# Designing a minibinder against a Pseudonocardia polyketide cyclase

A lone tryptophan, set on a strand between an arginine and a proline, is the most distinctive residue of this site. It belongs to a polyketide cyclase from an unclassified Pseudonocardia, and the sequence used may be just one domain of that protein.

Target sequence: MRTPTASATTTVAASPETVYHLVSDLPRMGEWSPENTGGRWVGTPTGPVVGARFAGTNRRGLRRWPTTTVVTDATPGRRFAFETRLGPVTAAEWIYEITPTGTGCEVTESWVDLRRAPVVAIGRVVTGVRDRAAFTRDMLTTTLEKLKATAERED

The binder has 70 residues and three helices.

Starting binder sequence: NEDEKMAAAFRILESAIAEVNAALEAGDEEAVQEAIRRMVEKMRKNPILRKMLPSVKEALKEAGYDVEDQ

Predicted complex (target, then binder):
């Protein structure tokens, strides 16, 4: 089990199942992600199950880039995780952990930075983010607030 | 079309990065440097990747790699 490079936690007044359905619905990730604009499932399987592949689209200002995502954990109502990859190279892991509470759930979003120096350099140019770890730390709370708002509306 | 050209360019870059990563995993510093030179050459030959090359070279130099053309 990898130690997260960054993580944040929020409470959500919605069922664990509602939150799980949102975080696992990768085509909707653009509703709370700072950079992802959506994408599509590719090949088989075509949904949020372990091994499923998702072709993500991303934007920051005028910059656009693709990502490949592979689902690594799909435990309904409890945990959803995926890796972002550049070809065969894993660049990061994202983990959503959902813990039931008396009035809803607690949601933790974690990011594990797996990039080596050349990938870091390329990413700075492609995305325009010079310090990905700092950017991610700053954005985790905002991302969770948007996810919380959506989950509480749709519960 | 332009989306297909962009996708093809990023596949070339992904392949080159995979070579650099493999050399890093092997712990072979000369192989890493050579893989980086090959990556720069592939980027120079692709019209889309070439546009990013000056900034990529600067970033690689900051990371401690030799990016001068030989």
């Amino acid at each position: 089990m990898r130690t997260p490079t960054a993580s944040a936690t929020t409470t959500v007044a919605a069922s664990p199942e509602t939150v799980y359905h949102l975080v696992s619905d990768l085509p909707r990730m653009g509703e709370w992600s700072p950079e992802n604009t959506g994408g599509r499932w590719v090949g088989t399987p075509t949904g949020p199950v372990v091994g499923a592949r998702f072709a993500g689209t991303n934007r920051r200002g005028l910059r656009r880039w693709p990502t490949t995502t592979v689902v690594t954990d799909a435990t309904p109502g409890r945990r959803f995780a995926f890796e972002t990859r550049l070809g065969p190279v894993t660049a990061a892991e994202w983990i959503y952990e959902i813990t039931p509470t008396g009035t809803g759930c607690e949601v933790t979003e974690s990011w594990v930075d797996l990039r080596r120096a050349p990938v870091v350099a390329i990413g700075r140019v492609v995305t325009g983010v010079r310090d990905r770890a700092a950017f991610t730390r700053d954005m985790l709370t905002t991302t969770l607030e948007k996810l919380k708002a959506t989950a509480e509306r749709e519960d | 079309n332009e989306d297909e050209k962009m996708a093809a360019a990023f596949r070339i870059l992904e392949s080159a990065i995979a070579e650099v990563n493999a050399a890093l995993e092997a712990g072979d510093e000369e192989a890493v440097q050579e893989a980086i030179r090959r990556m720069v050459e592939k980027m120079r030959k692709n019209p889309i990747l070439r546009k990013m090359l000056p900034s990529v070279k600067e970033a690689l130099k900051e990371a401690g790699y030799d990016v001068e053309d030989q």

Every structure and outcome here is a computed prediction, and none comes from an assay. Each design makes one or more swaps in the baseline, meaning the best binder so far, and is compared with it. The first baseline is the starting sequence, which has no reliably modelled position on the target.

## E62V

With E62V, the binder is predicted to grip the target less well. The swap replaces an acid on helix 3 with a small, branched hydrophobic residue. Neither version settles into a trustworthy pose, so contacts cannot explain the difference. The starting sequence remains the baseline.

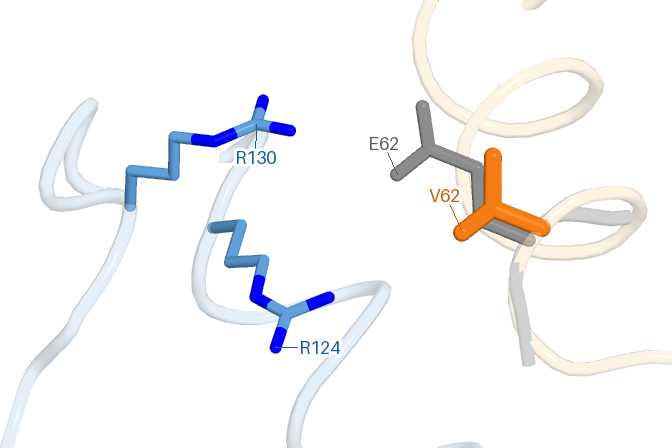
E62V with target R124 and R130; in the close-ups, the old side chain is gray, the new one orange and the target's residues blue. In every panel, a dashed line is a polar contact in that particular model; the description keeps to bonds found in a majority of the models.

## S55E

The S55E swap boosts predicted affinity. The binder now takes a definite position, with E55 on helix 3 resting against target V125. Glutamate's methylene stem can probably cover a valine that serine is too short to reach, while its charge may suit this arginine-rich face of the target. This design becomes the baseline.

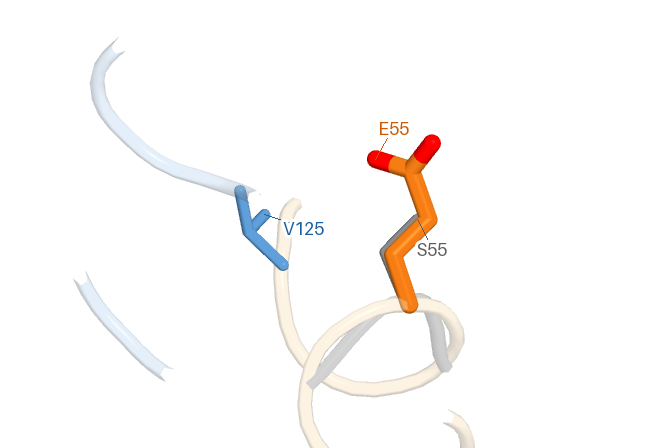
S55E beside target V125.

## M6Y

Where M6Y is made, modelled affinity climbs. The methionine on helix 1 has no consistent partner, whereas the tyrosine lies against target R64, next to the tryptophan. An aromatic ring offers a broad surface for arginine's long stem and flat charged tip, which plausibly accounts for the gain. Y6 joins E55 in the baseline.

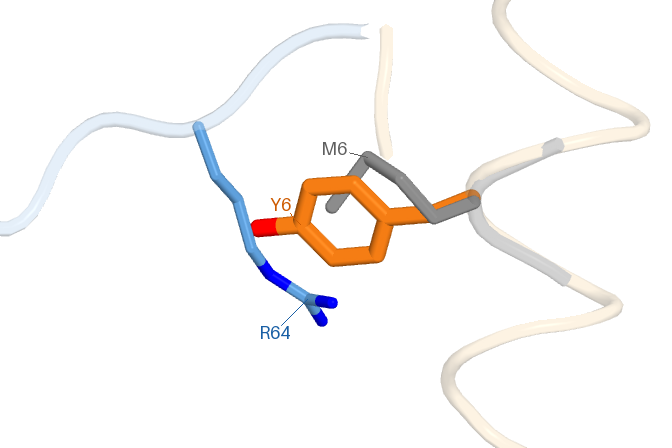
M6Y beside target R64.

## L13F, I17F and M52S

With L13F, I17F and M52S, the predicted grip is far weaker, and the binder can no longer be placed reliably. In the baseline, L13 and I17 on helix 1 both press on target I122, while M52 on helix 3 grazes target V125 and V126. Two rings may crowd the isoleucine, and serine gives up hydrophobic surface, but these effects cannot be separated. None of the swaps is kept.

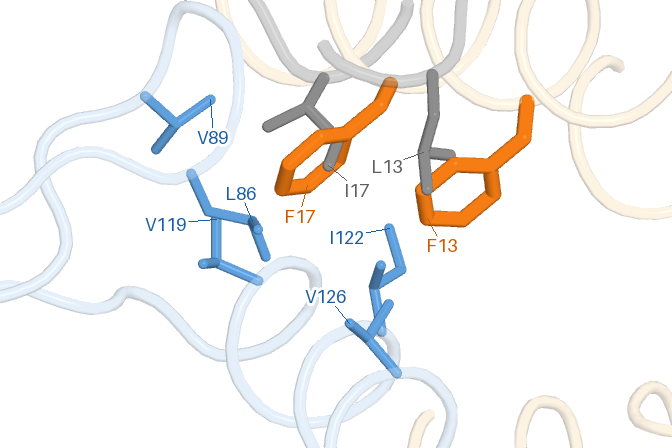
L13F and I17F with target L86, V89, V119, I122 and V126.

## N21L, M39Y and E55M

Together, N21L, M39Y and E55M severely compromise predicted affinity. No dependable pose remains. All three positions touch the target in the baseline: N21 meets V89, M39 reaches I122 from helix 2, and E55 covers V125. A bulky tyrosine or the loss of the acid could be responsible. Either way, hydrophobic partners do not guarantee that greasier side chains will help. The baseline stands.

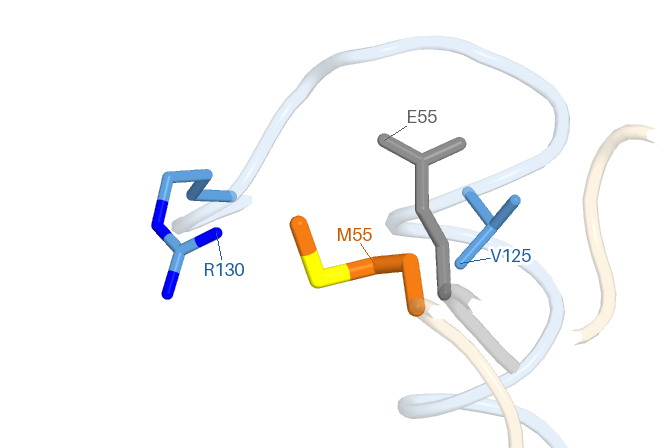
E55M with target V125 and R130, the variant laid onto the earlier design's pose.

## M52L

Where M52L is made, computed affinity slips. Methionine only brushes target V125 and V126, while leucine sits more firmly on V125 alone, so the contacts give no clear reason for the loss. An unbranched, flexible side chain may simply fit this edge better. M52 stays.

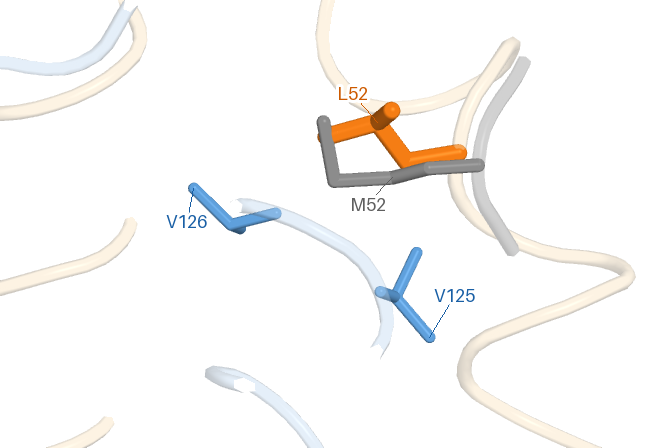
M52L beside target V125 and V126.

## E14P, I17F and M39V

With E14P, I17F and M39V, the binder is expected to grip less well. E14 lies along target L86 and G87, but proline only skims them and P88, and it may distort helix 1. F17 adds target L86 and V119 to its contact with I122, whereas V39 hardly reaches I122.

Elsewhere, binder I36 gains target P118, but binder L13 and V56 both leave I122. Looser packing around that isoleucine is a plausible cause. The pose survives, so F17 need not abolish docking. The swaps are dropped.

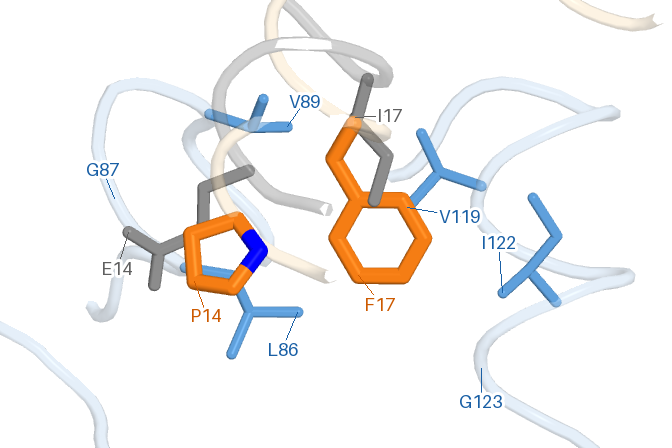
E14P and I17F with target L86, G87, V89, V119, I122 and G123.

## Y6G, F10D and L24V

The combination of Y6G, F10D and L24V sharply compromises modelled affinity and leaves the binder's position uncertain. It removes the Y6 ring from target R64, puts a charge where F10 covers target W65, P66 and V126, and shortens L24, which rests on target R116 and P118. Contacts along the length of helix 1 are disturbed at once, and glycine may also loosen the helix. The baseline is unchanged.

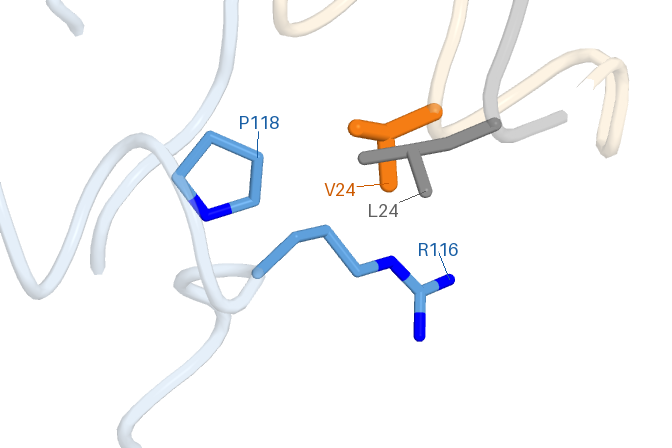
L24V beside target R116 and P118.

## E2W, M39F and A59W

Where E2W, M39F and A59W are made, predicted affinity falls steeply. The model finds no convincing pose. In the baseline, E2 has no lasting target contact, M39 touches target I122, and A59 on helix 3 sits against target A121. Large rigid rings at the latter two positions could hold the helices apart, though neither is tested alone. All three swaps are discarded.

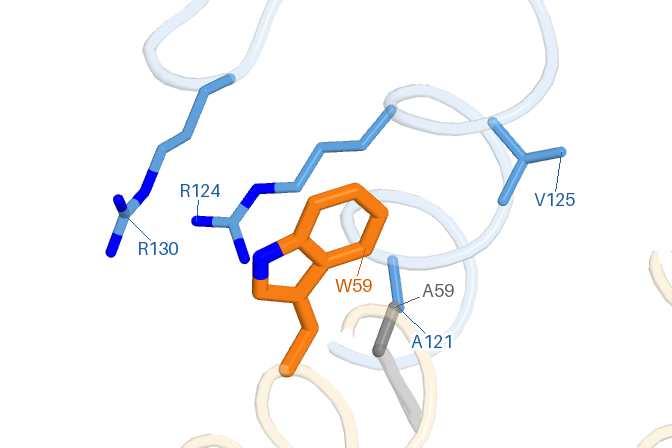
A59W with target A121, R124, V125 and R130.

## A7M

With A7M, the predicted grip is about the same. Alanine on helix 1 makes no regular contact, and the longer methionine reaches target P66. Binder F10 already covers that proline, so extra contact at the rim may add little. The baseline keeps A7.

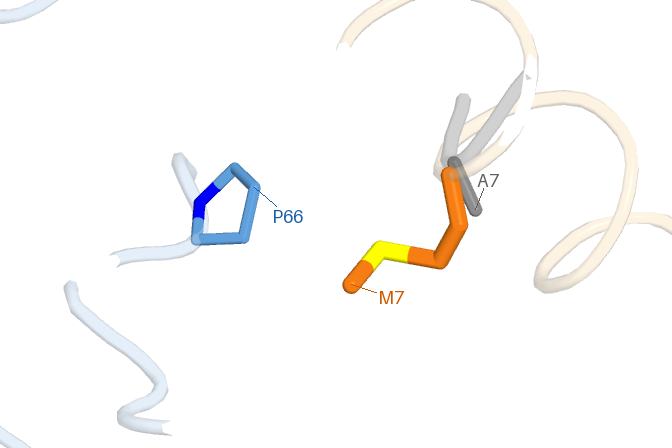
A7M beside target P66.

## F10V, E25D and A59D

The F10V, E25D and A59D swaps badly compromise computed affinity, and the pose becomes unreliable. Valine is probably too small to span target W65, P66 and V126 as F10 does. E25 only grazes target R116, and A59 touches target A121. Aspartate at those positions brings a short, charged side chain that helices tolerate poorly. The loss cannot be assigned to one swap, and none carries forward.

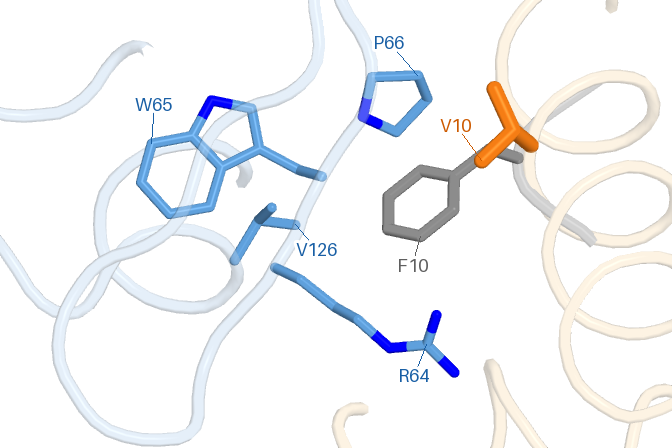
F10V with target R64, W65, P66 and V126, the variant laid onto the earlier design's pose.

## E55H

Where E55H is made, modelled affinity drops sharply. This single swap is enough to leave the binder without a dependable pose. Histidine replaces both the flexible stem that lies on target V125 and the negative charge. Since serine also fares worse here, the position seems to need glutamate's reach, its charge or both. E55 stays.

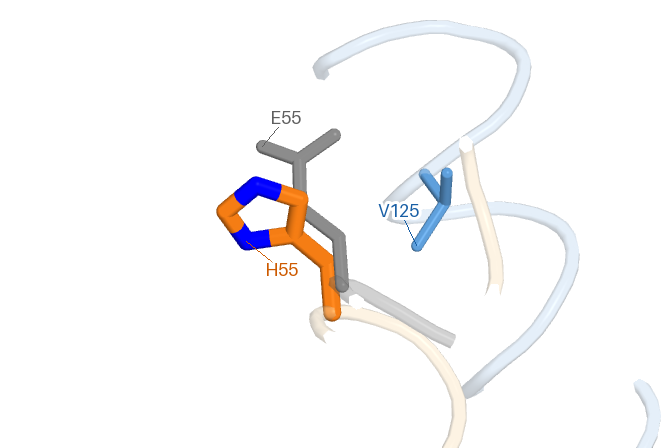
E55H beside target V125.

## Y6K, E25K and E55R

With Y6K, E25K and E55R, the binder's predicted grip is far poorer. K6 loses tyrosine's contact with target R64, and K25 loses the light touch on target R116. R55 still lies on target V125 but brings its positive charge close to target R63. A new contact between binder I17 and target L86 does not compensate. Repulsion from the target's arginines is a likely contributor, alongside the missing ring. The baseline holds.

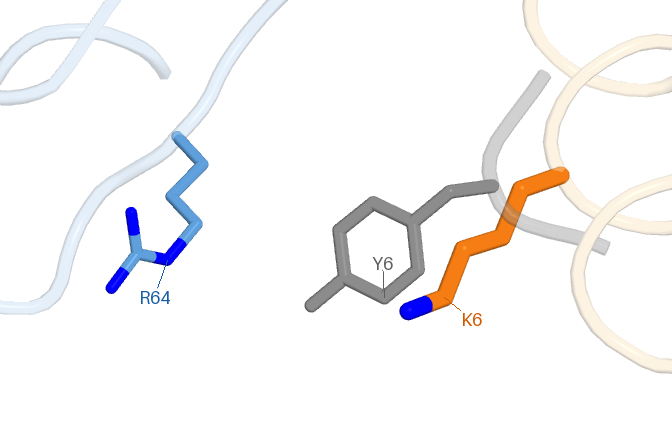
Y6K beside target R64.

## E14N, A16E and N21E

The E14N, A16E and N21E swaps leave predicted affinity roughly unchanged. N14 keeps target L86 but loses G87, and position 16 stays off the target. E21 retains target V89, adds V119 and forms a salt bridge with R116. Meanwhile, binder L13 and V56 lose target I122, and binder L60 loses target A121. The new charge pair and the lost packing may cancel out. The swaps are not adopted.

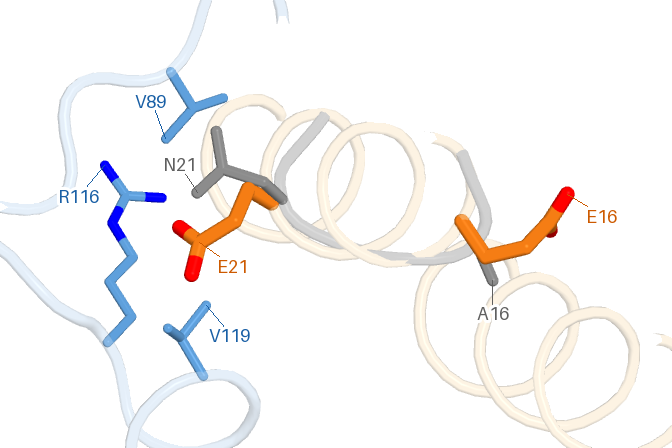
N21E and A16E with target V89, R116 and V119.

## F10L

Where F10L is made, computed affinity falls a long way. Phenylalanine spans target W65, P66 and V126, while leucine keeps only P66. The swap is made alone and preserves hydrophobic character, so the ring's size and flat shape appear to be what matter. That reading also fits the designs carrying valine or aspartate here. F10 remains.

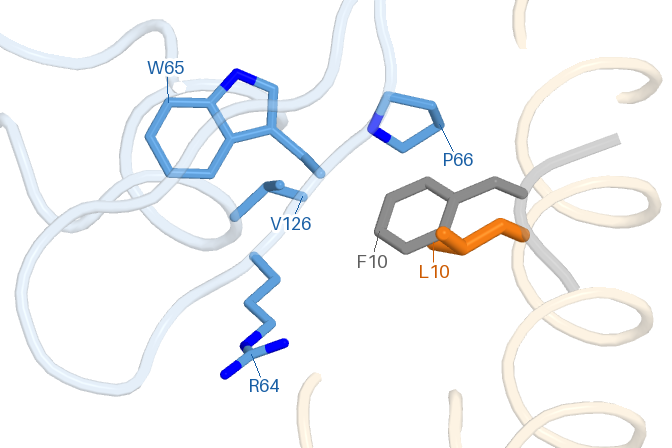
F10L with target R64, W65, P66 and V126.

## D3E, I17L and A59E

With D3E, I17L and A59E, the binder is predicted to grip the target far better. On helix 1, E3 preserves aspartate's salt bridge with target R64, and L17 preserves isoleucine's contact with target I122. The visible change is on helix 3. E59 keeps target A121, lies along R124 and forms salt bridges with R124 and R130, while binder E62 gives up its own bridge to R124.

Glutamate may reach these arginines better than the aspartate tried earlier, making E59 an attractive explanation. However, all three swaps arrive together, and the other two may improve the fit or steady helix 1. All three enter the baseline.

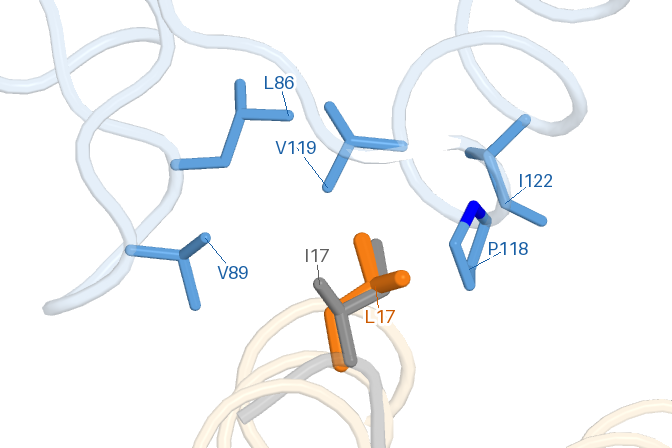
I17L with target L86, V89, P118, V119 and I122.

## Y65H

The Y65H swap compromises predicted affinity. Binder Y65, in the loop after helix 3, rests against target P118, and histidine fails to maintain that contact. Aromatic faces pair well with proline rings, and the smaller, more polar histidine probably offers a poorer surface. Y65 is retained.

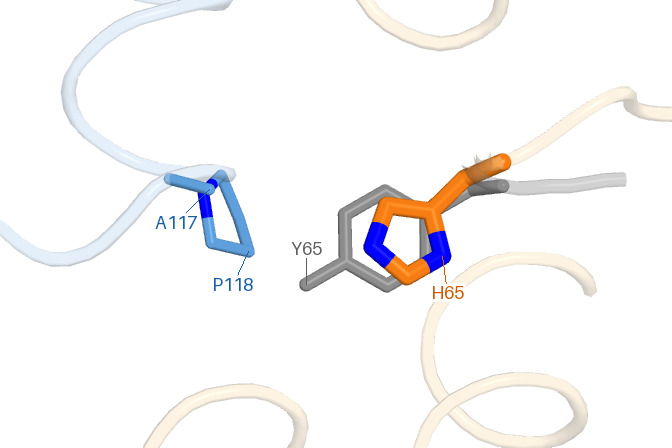
Y65H beside target A117 and P118.

## M39I

Where M39I is made, modelled affinity drops steeply. Both side chains touch target I122. Elsewhere, binder M52 gains target V125 and binder E14 loses target G87, shifts that hardly explain so large a loss. Methionine's slender, flexible chain may fit where branched or bulky ones do not, consistent with the designs carrying valine, phenylalanine or tyrosine here. M39 stays.

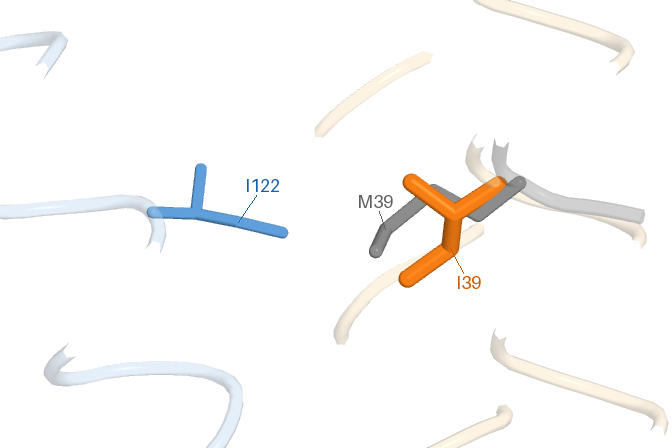
M39I beside target I122.

## I12V, N21Q and I36L

With I12V, N21Q and I36L, the predicted grip weakens. Position 12 remains off the target, Q21 touches target V89 as asparagine does, and L36 on helix 2 brushes target P118 as isoleucine does. The contacts do not explain the result, although packing within the binder could have changed. These swaps are left out.

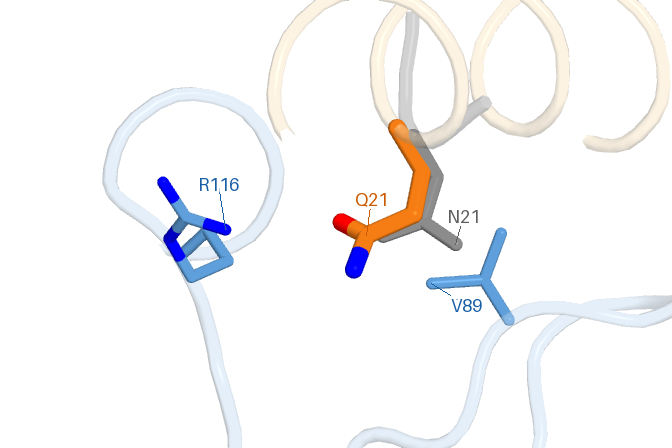
N21Q beside target V89 and R116.

## The resulting binder

The best design overall carries D3E, M6Y, I17L, S55E and A59E. It is predicted to bind far better than the starting sequence, and its interface is modelled with confidence.

Final binder sequence: NEEEKYAAAFRILESALAEVNAALEAGDEEAVQEAIRRMVEKMRKNPILRKMLPEVKEELKEAGYDVEDQ

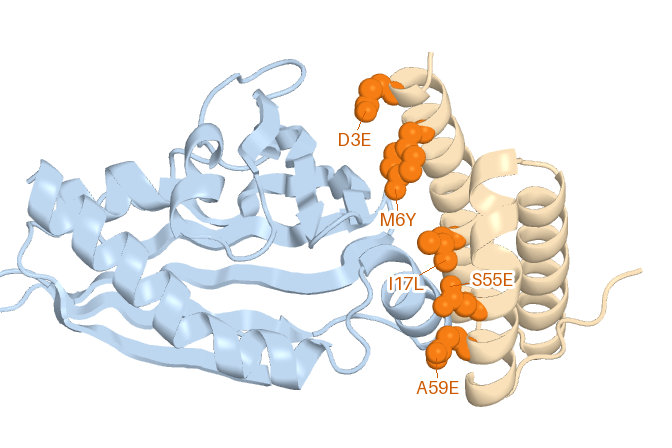
The whole final complex, with the target pale blue, the binder pale orange and the side chains that differ from the start as orange spheres.

## What this target wants

The predictions favor a closely fitted hydrophobic center with acids at its edges. Binder L13, L17, M39 and V56 surround target I122, and M52 meets target V126. Aliphatic side chains suit this center, with methionine preferred at positions 39 and 52. Designs that put rings around I122 all fare worse, though always alongside other swaps.

Aromatic residues are favored at three other binder positions, each supported by a single swap. F10 spans target W65, P66 and V126. Y6 lies on target R64 and, in the final model, hydrogen-bonds to its backbone. Y65 covers target P118, helped by binder V20 and L24. Binder E14, A18 and N21 line the target's stretch from L86 to V89, where no tested change brings a predicted gain.

At the edges, the models favor glutamate, whose stem can pack while its tip carries charge. Binder E3 pairs with target R64, E55 lies on target V125, and E59 bridges target R124 and R130 while sharing A121 with binder L60. Of these glutamates, only E55 is tested in isolation.

The predictions argue against shrinking the aromatic residues, branching the two methionines, replacing E55 or bringing positive charge near the target's arginines. They also give little reason to chase added contacts, particularly when packing around target I122 is lost in exchange.